# Nanobody edits against a Pseudomonas PAAR domain-containing protein

A loop serine, followed by a run of four leucines, marked the binding site on this PAAR domain-containing protein from Pseudomonas. The site also took in a strand edge, a proline-containing loop and a helix face.

Target sequence: MQKTAYSPLYNNDVTYEYLRGLDRPPVSEEALATFSPAALAQVRESEAYKQAHPCTGIFRVAAEGGHTRNGGVIVRGTLGVEFRLADGREVAGARVGDCAVYPDGTEAQVVTGAGKANSQMALVGSRLSNGDEIINTPQGSLLLLQRKDVAWPDDFLPDVEN

Starting nanobody: QVQLVESGGGLVQAGGSLRLSCAASGRTVSDLTVGWFRQAPGKEREFVAAIMRGDEAIYYADSVKGRFTISRDNAKNTVYLQMNSLKPEDTAVYYCAANFGPYGELPNPRWYYYWGQGTQVTVSS

Folding the sequences together gives this model.
């Protein structure tokens, strides 16, 4: 029997419960009691940070096979990360400068991304040279977190002039 | 309880190689996303490489791409960082770090809950 291949596409739209899950502590207070003082201090600092700045949204990393709003597809990623999809295919992550290809054979380049500090990763939400936008990605696991009252650097998804 | 212990650091000449190990205890390493970070004196802690739970993704910082390889050996409950073509600027204390879940902000040290004590790598010219 032939198994149907399946590779879902992911966007940035997630539930409140999903966002709360991203901040949920993975260890119990009982487990913390066995940590070294240095490890405990790191955990407490991380928990305090997440309490002050809870997750309010996500940006998923774009990859080969991601689509743009106007029908483009990311065809070759140069980010230097590979993802193993649920159907077993491997695809590369995309970055600023990588191209989307349209059904009529024209191309556009990714022009905004996560900024220099994040290797100019292309994201769901990245803009293209033709004014289009990446709207999904075939990998769901790698993402960046938006946090309350934490500003992104100026080069994170900057405004693009026509 | 989850503990991470790094080993394999040392002194090596430029162009040489080292393999760092991150041995986990208290939890199966296949359930963890494991990252390597490094910190040189007077500098901020820097992301080096990560391997996601289930081997869904492997990441390298631009400064180490093509020279370093991260891998997982589930039988030994250990993650390795193979460092080739070492340069003096690779000199740092190297830390392994881990967290759970199929999702992660891998370059962000605040995303990781478990941290090792570090192992020194010194690359002489």
């Amino acid at each position: 029997m032939q198994k149907t291949a399946y590779s879902p596409l992911y966007n940035n739209d997630v539930t409140y419960e999903y966002l709360r899950g991203l901040d949920r502590p993975p260890v119990s207070e009982e487990a913390l009691a066995t940590f070294s003082p240095a490890a405990l201090a790191q955990v407490r600092e991380s928990e305090a940070y997440k309490q002050a700045h809870p997750c309010t949204g996500i940006f998923r990393v774009a990859a080969e096979g991601g689509h743009t709003r106007n029908g483009g597809v990311i065809v070759r990623g140069t980010l230097g990360v590979e993802f193993r999809l649920a159907d077993g295919r491997e695809v590369a992550g995309a970055r600023v400068g990588d191209c989307a290809v349209y059904p009529d054979g024209t191309e556009a380049q990714v022009v905004t991304g996560a900024g220099k500090a994040n290797s100019q990763m292309a994201l769901v939400g990245s803009r293209l040279s033709n004014g289009d936008e990446i709207i999904n990605t075939p990998q769901g696991s790698l993402l960046l977190l938006q946090r309350k009252d934490v500003a992104w650097p100026d080069d994170f998804l900057p405004d693009v002039e026509n | 309880q989850v503990q991470l212990v790094e080993s394999g650091g040392g002194l090596v000449q430029a162009g040489g190689s080292l393999r760092l190990s991150c041995a986990a205890s208290g939890r199966t390493v296949s359930d963890l996303t494991v990252g390597w970070f490094r910190q040189a004196p007077g500098k901020e802690r820097e992301f080096v490489a990560a391997i996601m739970r289930g081997d869904e993704a492997i990441y390298y910082a631009d400064s180490v791409k093509g020279r370093f390889t991260i891998s997982r050996d589930n039988a030994k409950n250990t993650v390795y960082l193979q460092m080739n073509s070492l340069k003096p600027e690779d000199t740092a204390v190297y830390y392994c770090a881990a967290n759970f879940g199929p999702y992660g902000e891998l370059p962000n040290p605040r995303w990781y809950y478990y941290w090792g004590q570090g192992t020194q790598v010194t690359v002489s010219s």

All structures and outcomes here were computed, and none was verified experimentally. Numbering runs sequentially along each chain, not by an antibody scheme, and residues are the binder's unless marked as the target's. Each trial was built on and compared with the best design so far, called the reference.

## CDR3 across the loops and helix

Trial 1 made Y103R+R110W, after which predicted binding deteriorated sharply. Y103 had rested against target Y18, G140, S141 and L143, while R110 had met target S46 and Y49. The variant could not be placed reliably. A charge in the partly nonpolar surroundings of position 103 may have been to blame, but the edits were not separated.

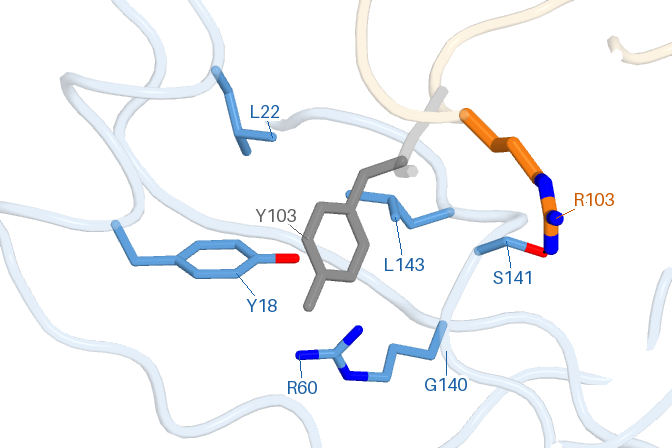
Y103R near target Y18, S141 and L143, with the old side chain gray, the new one orange and target residues blue. These views use one predicted model apiece and draw its polar contacts as dashes; the discussion ignores those that don't recur across predictions.

With Y114V, trial 2 was predicted to outperform the reference. The tyrosine had touched target V27 and F35, whereas valine found no lasting partner. Elsewhere, F100 reached target F35 and Y60 formed a backbone hydrogen bond with target G80, so the smaller residue may have let the binder settle differently. Y114V was carried forward.

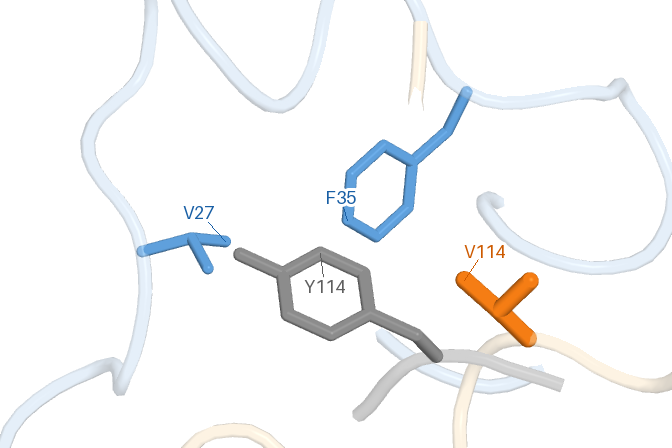
Y114V beside target V27 and F35.

## CDR2 at the strand edge, and the CDR3 contacts

Incorporating Y59V+R110K in trial 3 greatly reduced modelled affinity. In CDR2, Y59 had covered target G80, V81 and M121 and hydrogen-bonded to target S119. Valine lacks both the reach and the hydroxyl, which may explain why no dependable complex emerged, although R110K could have contributed.

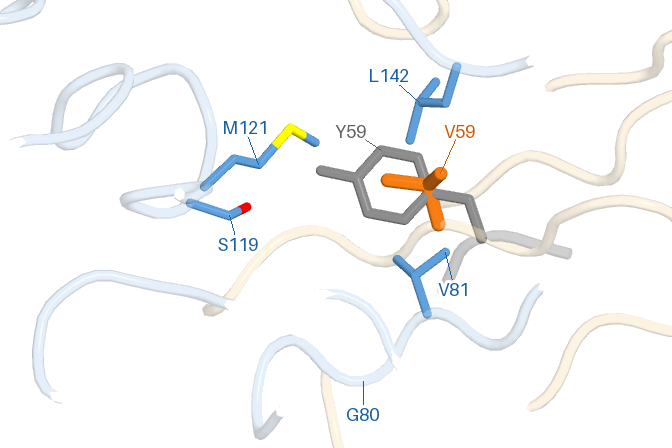
Y59V among target G80, V81, S119 and M121.

Y103S+R110L, trial 4, was expected to weaken binding severely. Position 103 made only faint contacts before and after. L110 lay against target E45 and Y49 but lost the backbone hydrogen bond to target Q42. Farther off, E56 lost its bonds to target R84 and S141, suggesting a disturbance that spread to CDR2.

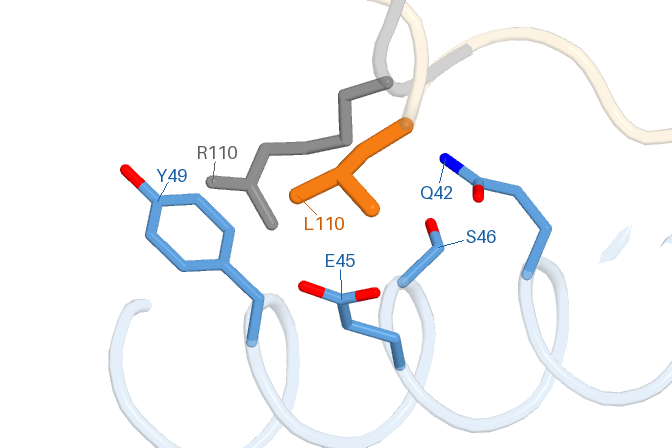
R110L beside target Q42, E45, S46 and Y49.

Trial 5 concerned D55N+E56Q, and computed binding worsened greatly. Both CDR2 acids became neutral amides. Position 55 still only grazed target R84, and Q56 kept the backbone bond to that arginine but lost the hydrogen bond to target S141. Losing that bond, or negative charge near the arginine, may have mattered.

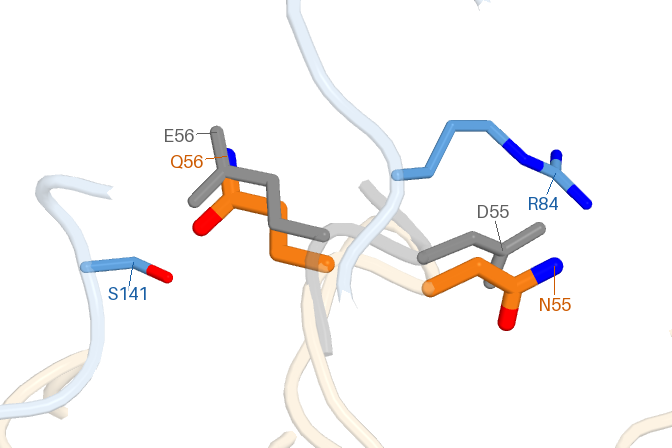
D55N+E56Q with target R84 and S141.

The I58L+Y59R variant of trial 6 was predicted to be a far weaker binder than the reference. I58 had paired backbones with target E82, and the Y59 ring had lain on target V81 and M121. No reliable placement was found. Arginine probably suited that nonpolar patch poorly, though I58L was not tested alone.

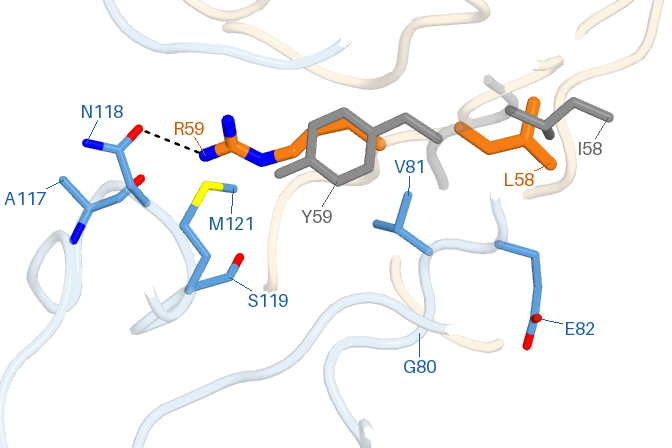
I58L+Y59R near target V81, E82, S119 and M121.

After D55E+Y112H in trial 7, predicted binding fell steeply. D55 had only brushed target R84, and Y112 had bonded to target Q42 through its backbone. The variant had no trustworthy pose, and these modest contacts did not explain why.

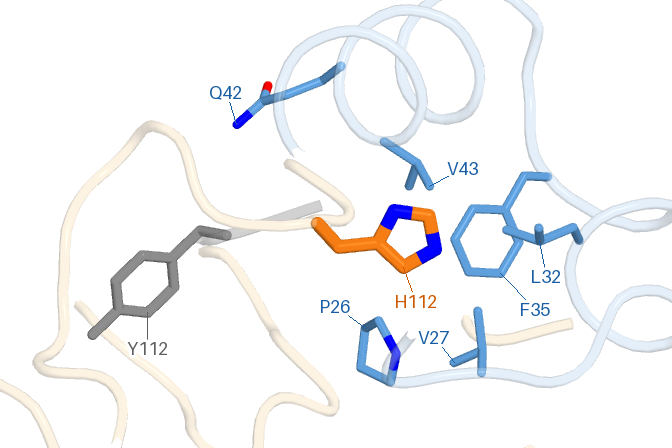
Y112H laid onto the earlier design's pose, near target F35, Q42 and V43.

## CDR3 along the helix face and proline loop

Given G101R+R110F, the design in trial 8 surpassed the reference in predicted binding. R101 leaned on target P26, which glycine had hardly reached. F110 kept the contact with target Y49 and spread over target E45 and S46, as a flat ring can on a helix. Either edit may have helped by burying more surface, and both were carried forward.

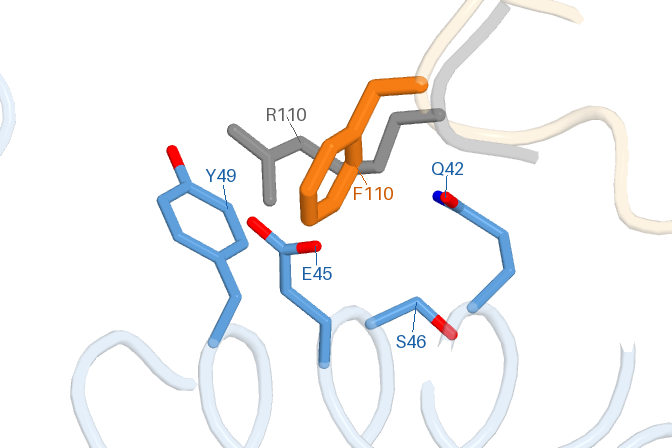
R110F against target Q42, E45, S46 and Y49.

Incorporating V114Y in trial 9 reduced computed affinity. The restored tyrosine touched target F35 and A39, where valine had only skimmed the alanine. The added contact did not explain the loss, but the result agreed with trial 2.

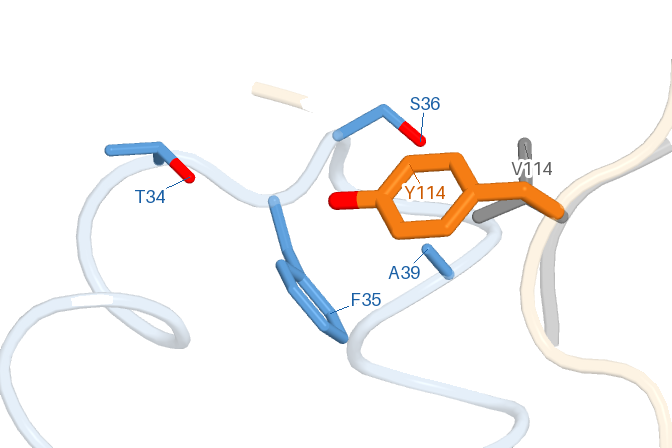
V114Y near target F35 and A39.

Y103F, trial 10, was expected to weaken binding. In this reference, Y103 hydrogen-bonded to the backbone of target L22 and touched target L22 and L143. Phenylalanine kept only the nonpolar contact with target L22, so the missing hydroxyl was a likely cost in this pose.

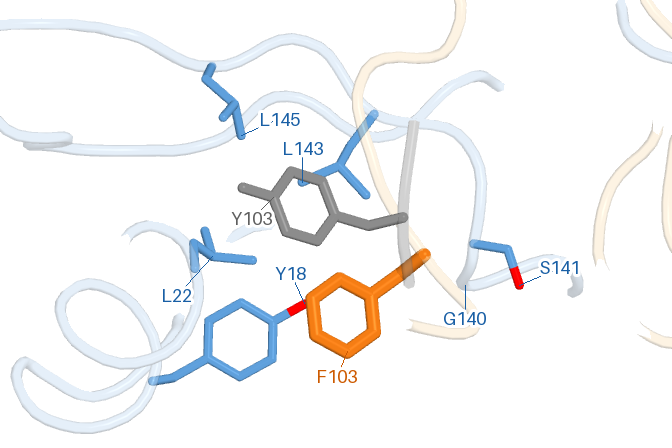
Y103F among target Y18, L22, S141 and L143.

For P109R+V114Y, trial 11, modelled binding worsened. Proline had had no steady partner, whereas R109 formed a salt bridge with target E45, and Y114 met target V27 and F35. The binder shifted, and I58 and Y60 lost their backbone bonds to target E82 and G80. Given trial 9, Y114 may have outweighed any gain from the bridge.

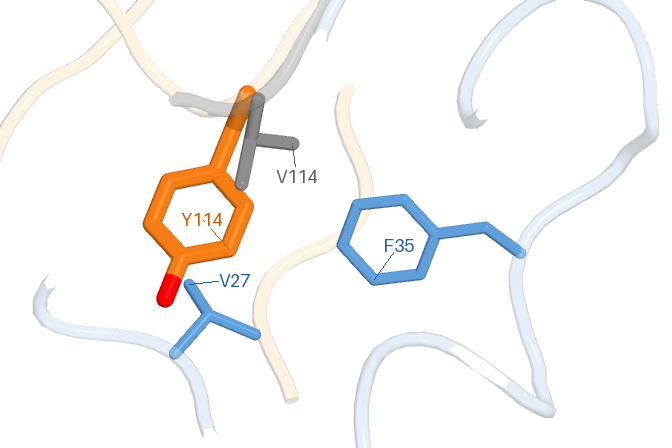
V114Y beside target V27 and F35, with the old binder laid onto the new pose.

The W111Y+Y113D variant of trial 12 was a much weaker binder in the prediction. W111 had lain along target S46, Y49 and K50, but Y111 scarcely reached the lysine. Y113 had spanned a patch including target P26, V27, F35 and V43. D113 retained target P26 and formed a salt bridge with target K50, but sat near the like-charged target E47. The pose moved, and the new bridge apparently could not replace the lost aromatic surface.

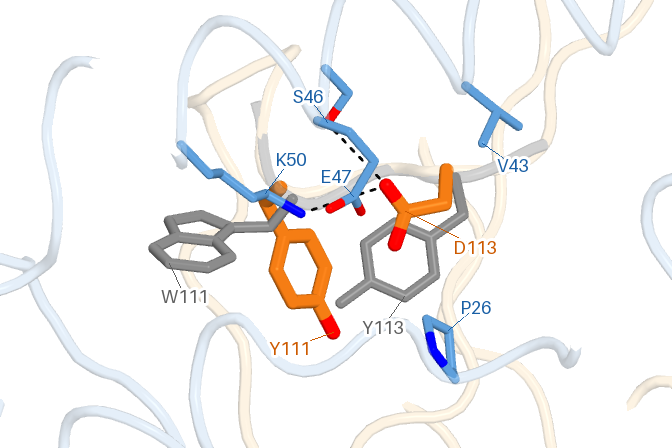
W111Y+Y113D near target P26, E47 and K50, with the old binder laid onto the new pose.

## The strand-side patch, serine loop and neighbouring contacts

After Y59T in trial 13, predicted binding deteriorated drastically. Y59 had touched target V81 and M121 and bonded to target S119, and the variant could not be placed with confidence. This single edit isolated the tyrosine's importance. Threonine has a hydroxyl too, but was presumably too short to serve.

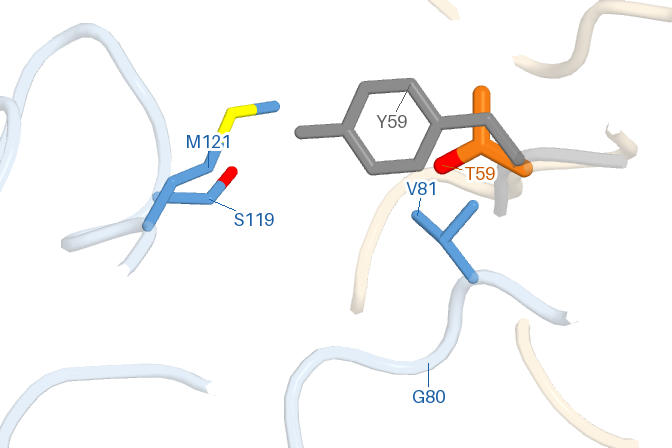
Y59T with target V81, S119 and M121.

With Y103F+P109R, trial 14 was predicted to outdo the reference. F103 gave up the hydrogen bond to target L22 but lay against target L22 and S141, while R109 gained the salt bridge to target E45. The binder shifted, trading the I58 and Y60 backbone bonds for hydrogen bonds from D62 to target S119 and from R101 to target G21. Since Y103F alone had lost ground, P109R evidently made the difference alongside it, though whether F103 was needed remained unknown. Both were carried forward.

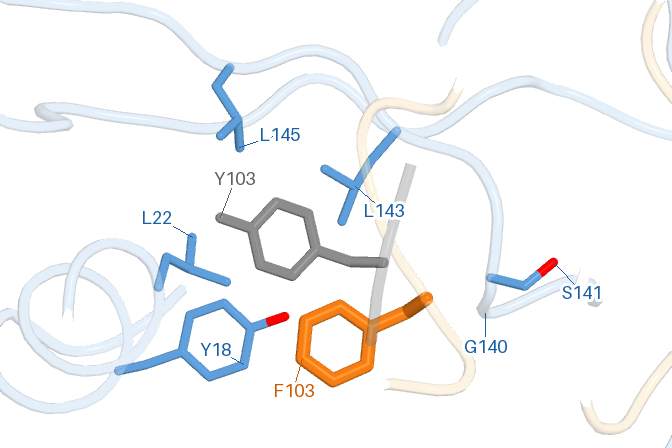
Y103F near target L22, S141, L143 and L145.

Incorporating M52I+F103L in trial 15 cut expected affinity heavily. Both positions still touched target S141, but L103 no longer reached target L22, and neighbouring G104 lost its backbone bond to target L143. The ring may have braced this stretch of CDR3, although M52I could have shared the blame.

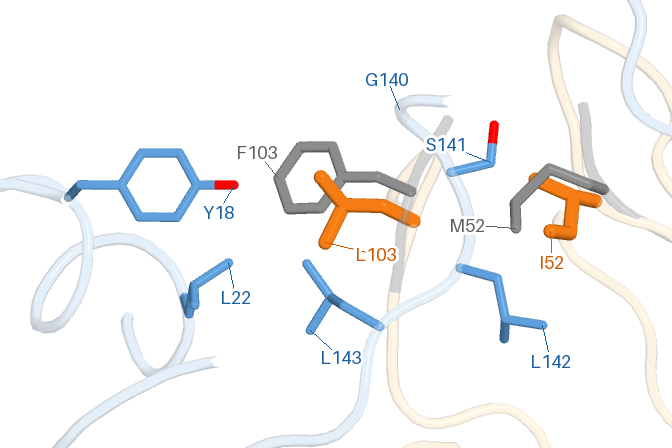
M52I+F103L around target L22, S141, L142 and L143.

D55S+F110L, trial 16, was expected to weaken binding. S55 kept the hydrogen bond to target S141 and exchanged packing against target R84 for a backbone bond. L110 held target S46 and Y49 but lost contact with target E45 and the backbone bond to target K50. Thinner coverage of the helix and the loss of the acid were both plausible causes.

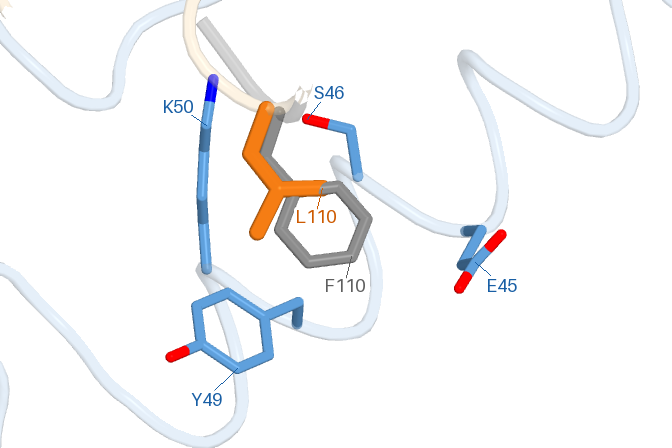
F110L against target E45, S46, Y49 and K50.

Trial 17 concerned Y113Q, and computed binding worsened greatly. Y113 had stacked against target P25, P26 and V27 while hydrogen-bonding to target K50. Glutamine kept only target P26, suggesting that a flexible amide could not replace a ring against the prolines.

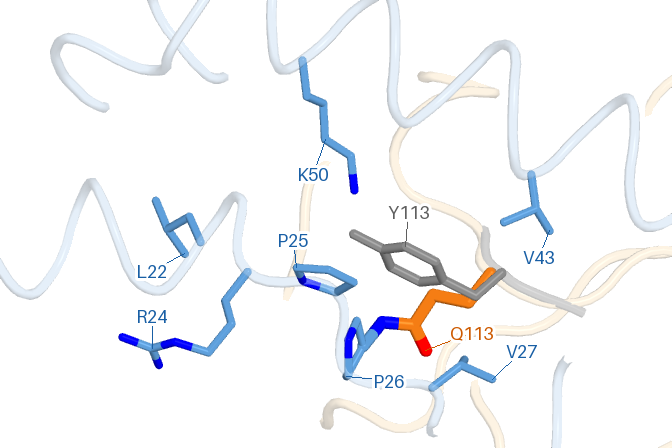
Y113Q beside target P25, P26, V27 and K50.

## The whole interface

The best design came from trial 14 and carried G101R+Y103F+P109R+R110F+Y114V, all in CDR3. It was predicted to bind far better than the start, with a confidently modelled interface.

Final sequence: QVQLVESGGGLVQAGGSLRLSCAASGRTVSDLTVGWFRQAPGKEREFVAAIMRGDEAIYYADSVKGRFTISRDNAKNTVYLQMNSLKPEDTAVYYCAANFRPFGELPNRFWYYVWGQGTQVTVSS

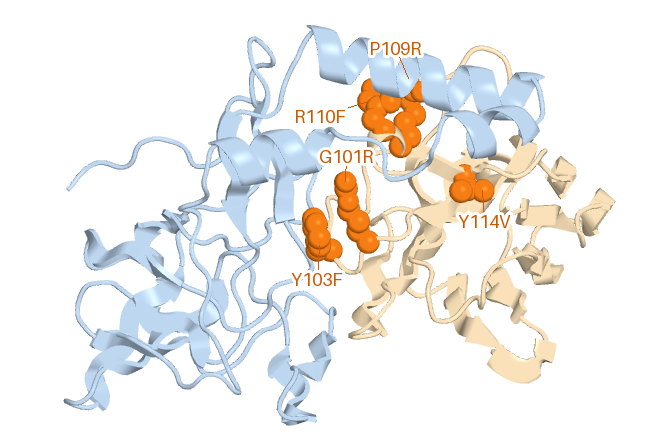
The final complex, with the target pale blue, the binder pale orange and side chains that differ from the start as orange spheres.

The predictions favored aromatic side chains spread across the site. Single edits supported Y59 on target V81, S119 and M121, and Y113 on the target's proline loop. Paired edits suggested rings at 103 beside target L22 and S141 and at 110 on the helix, and possibly tryptophan at 111. Around these, the favored design paired the G104 backbone with target S141 and L143, pointed R101 at the backbone of target G21, L22 and R24, and set R109 opposite target E45.

The predictions preferred valine to tyrosine at 114, despite its sparser contacts. They disfavored short or charged replacements for the rings at 59, 103 and 113, neutralizing both acids at 55 and 56, and removing the hydroxyl at 103 without arginine at 109.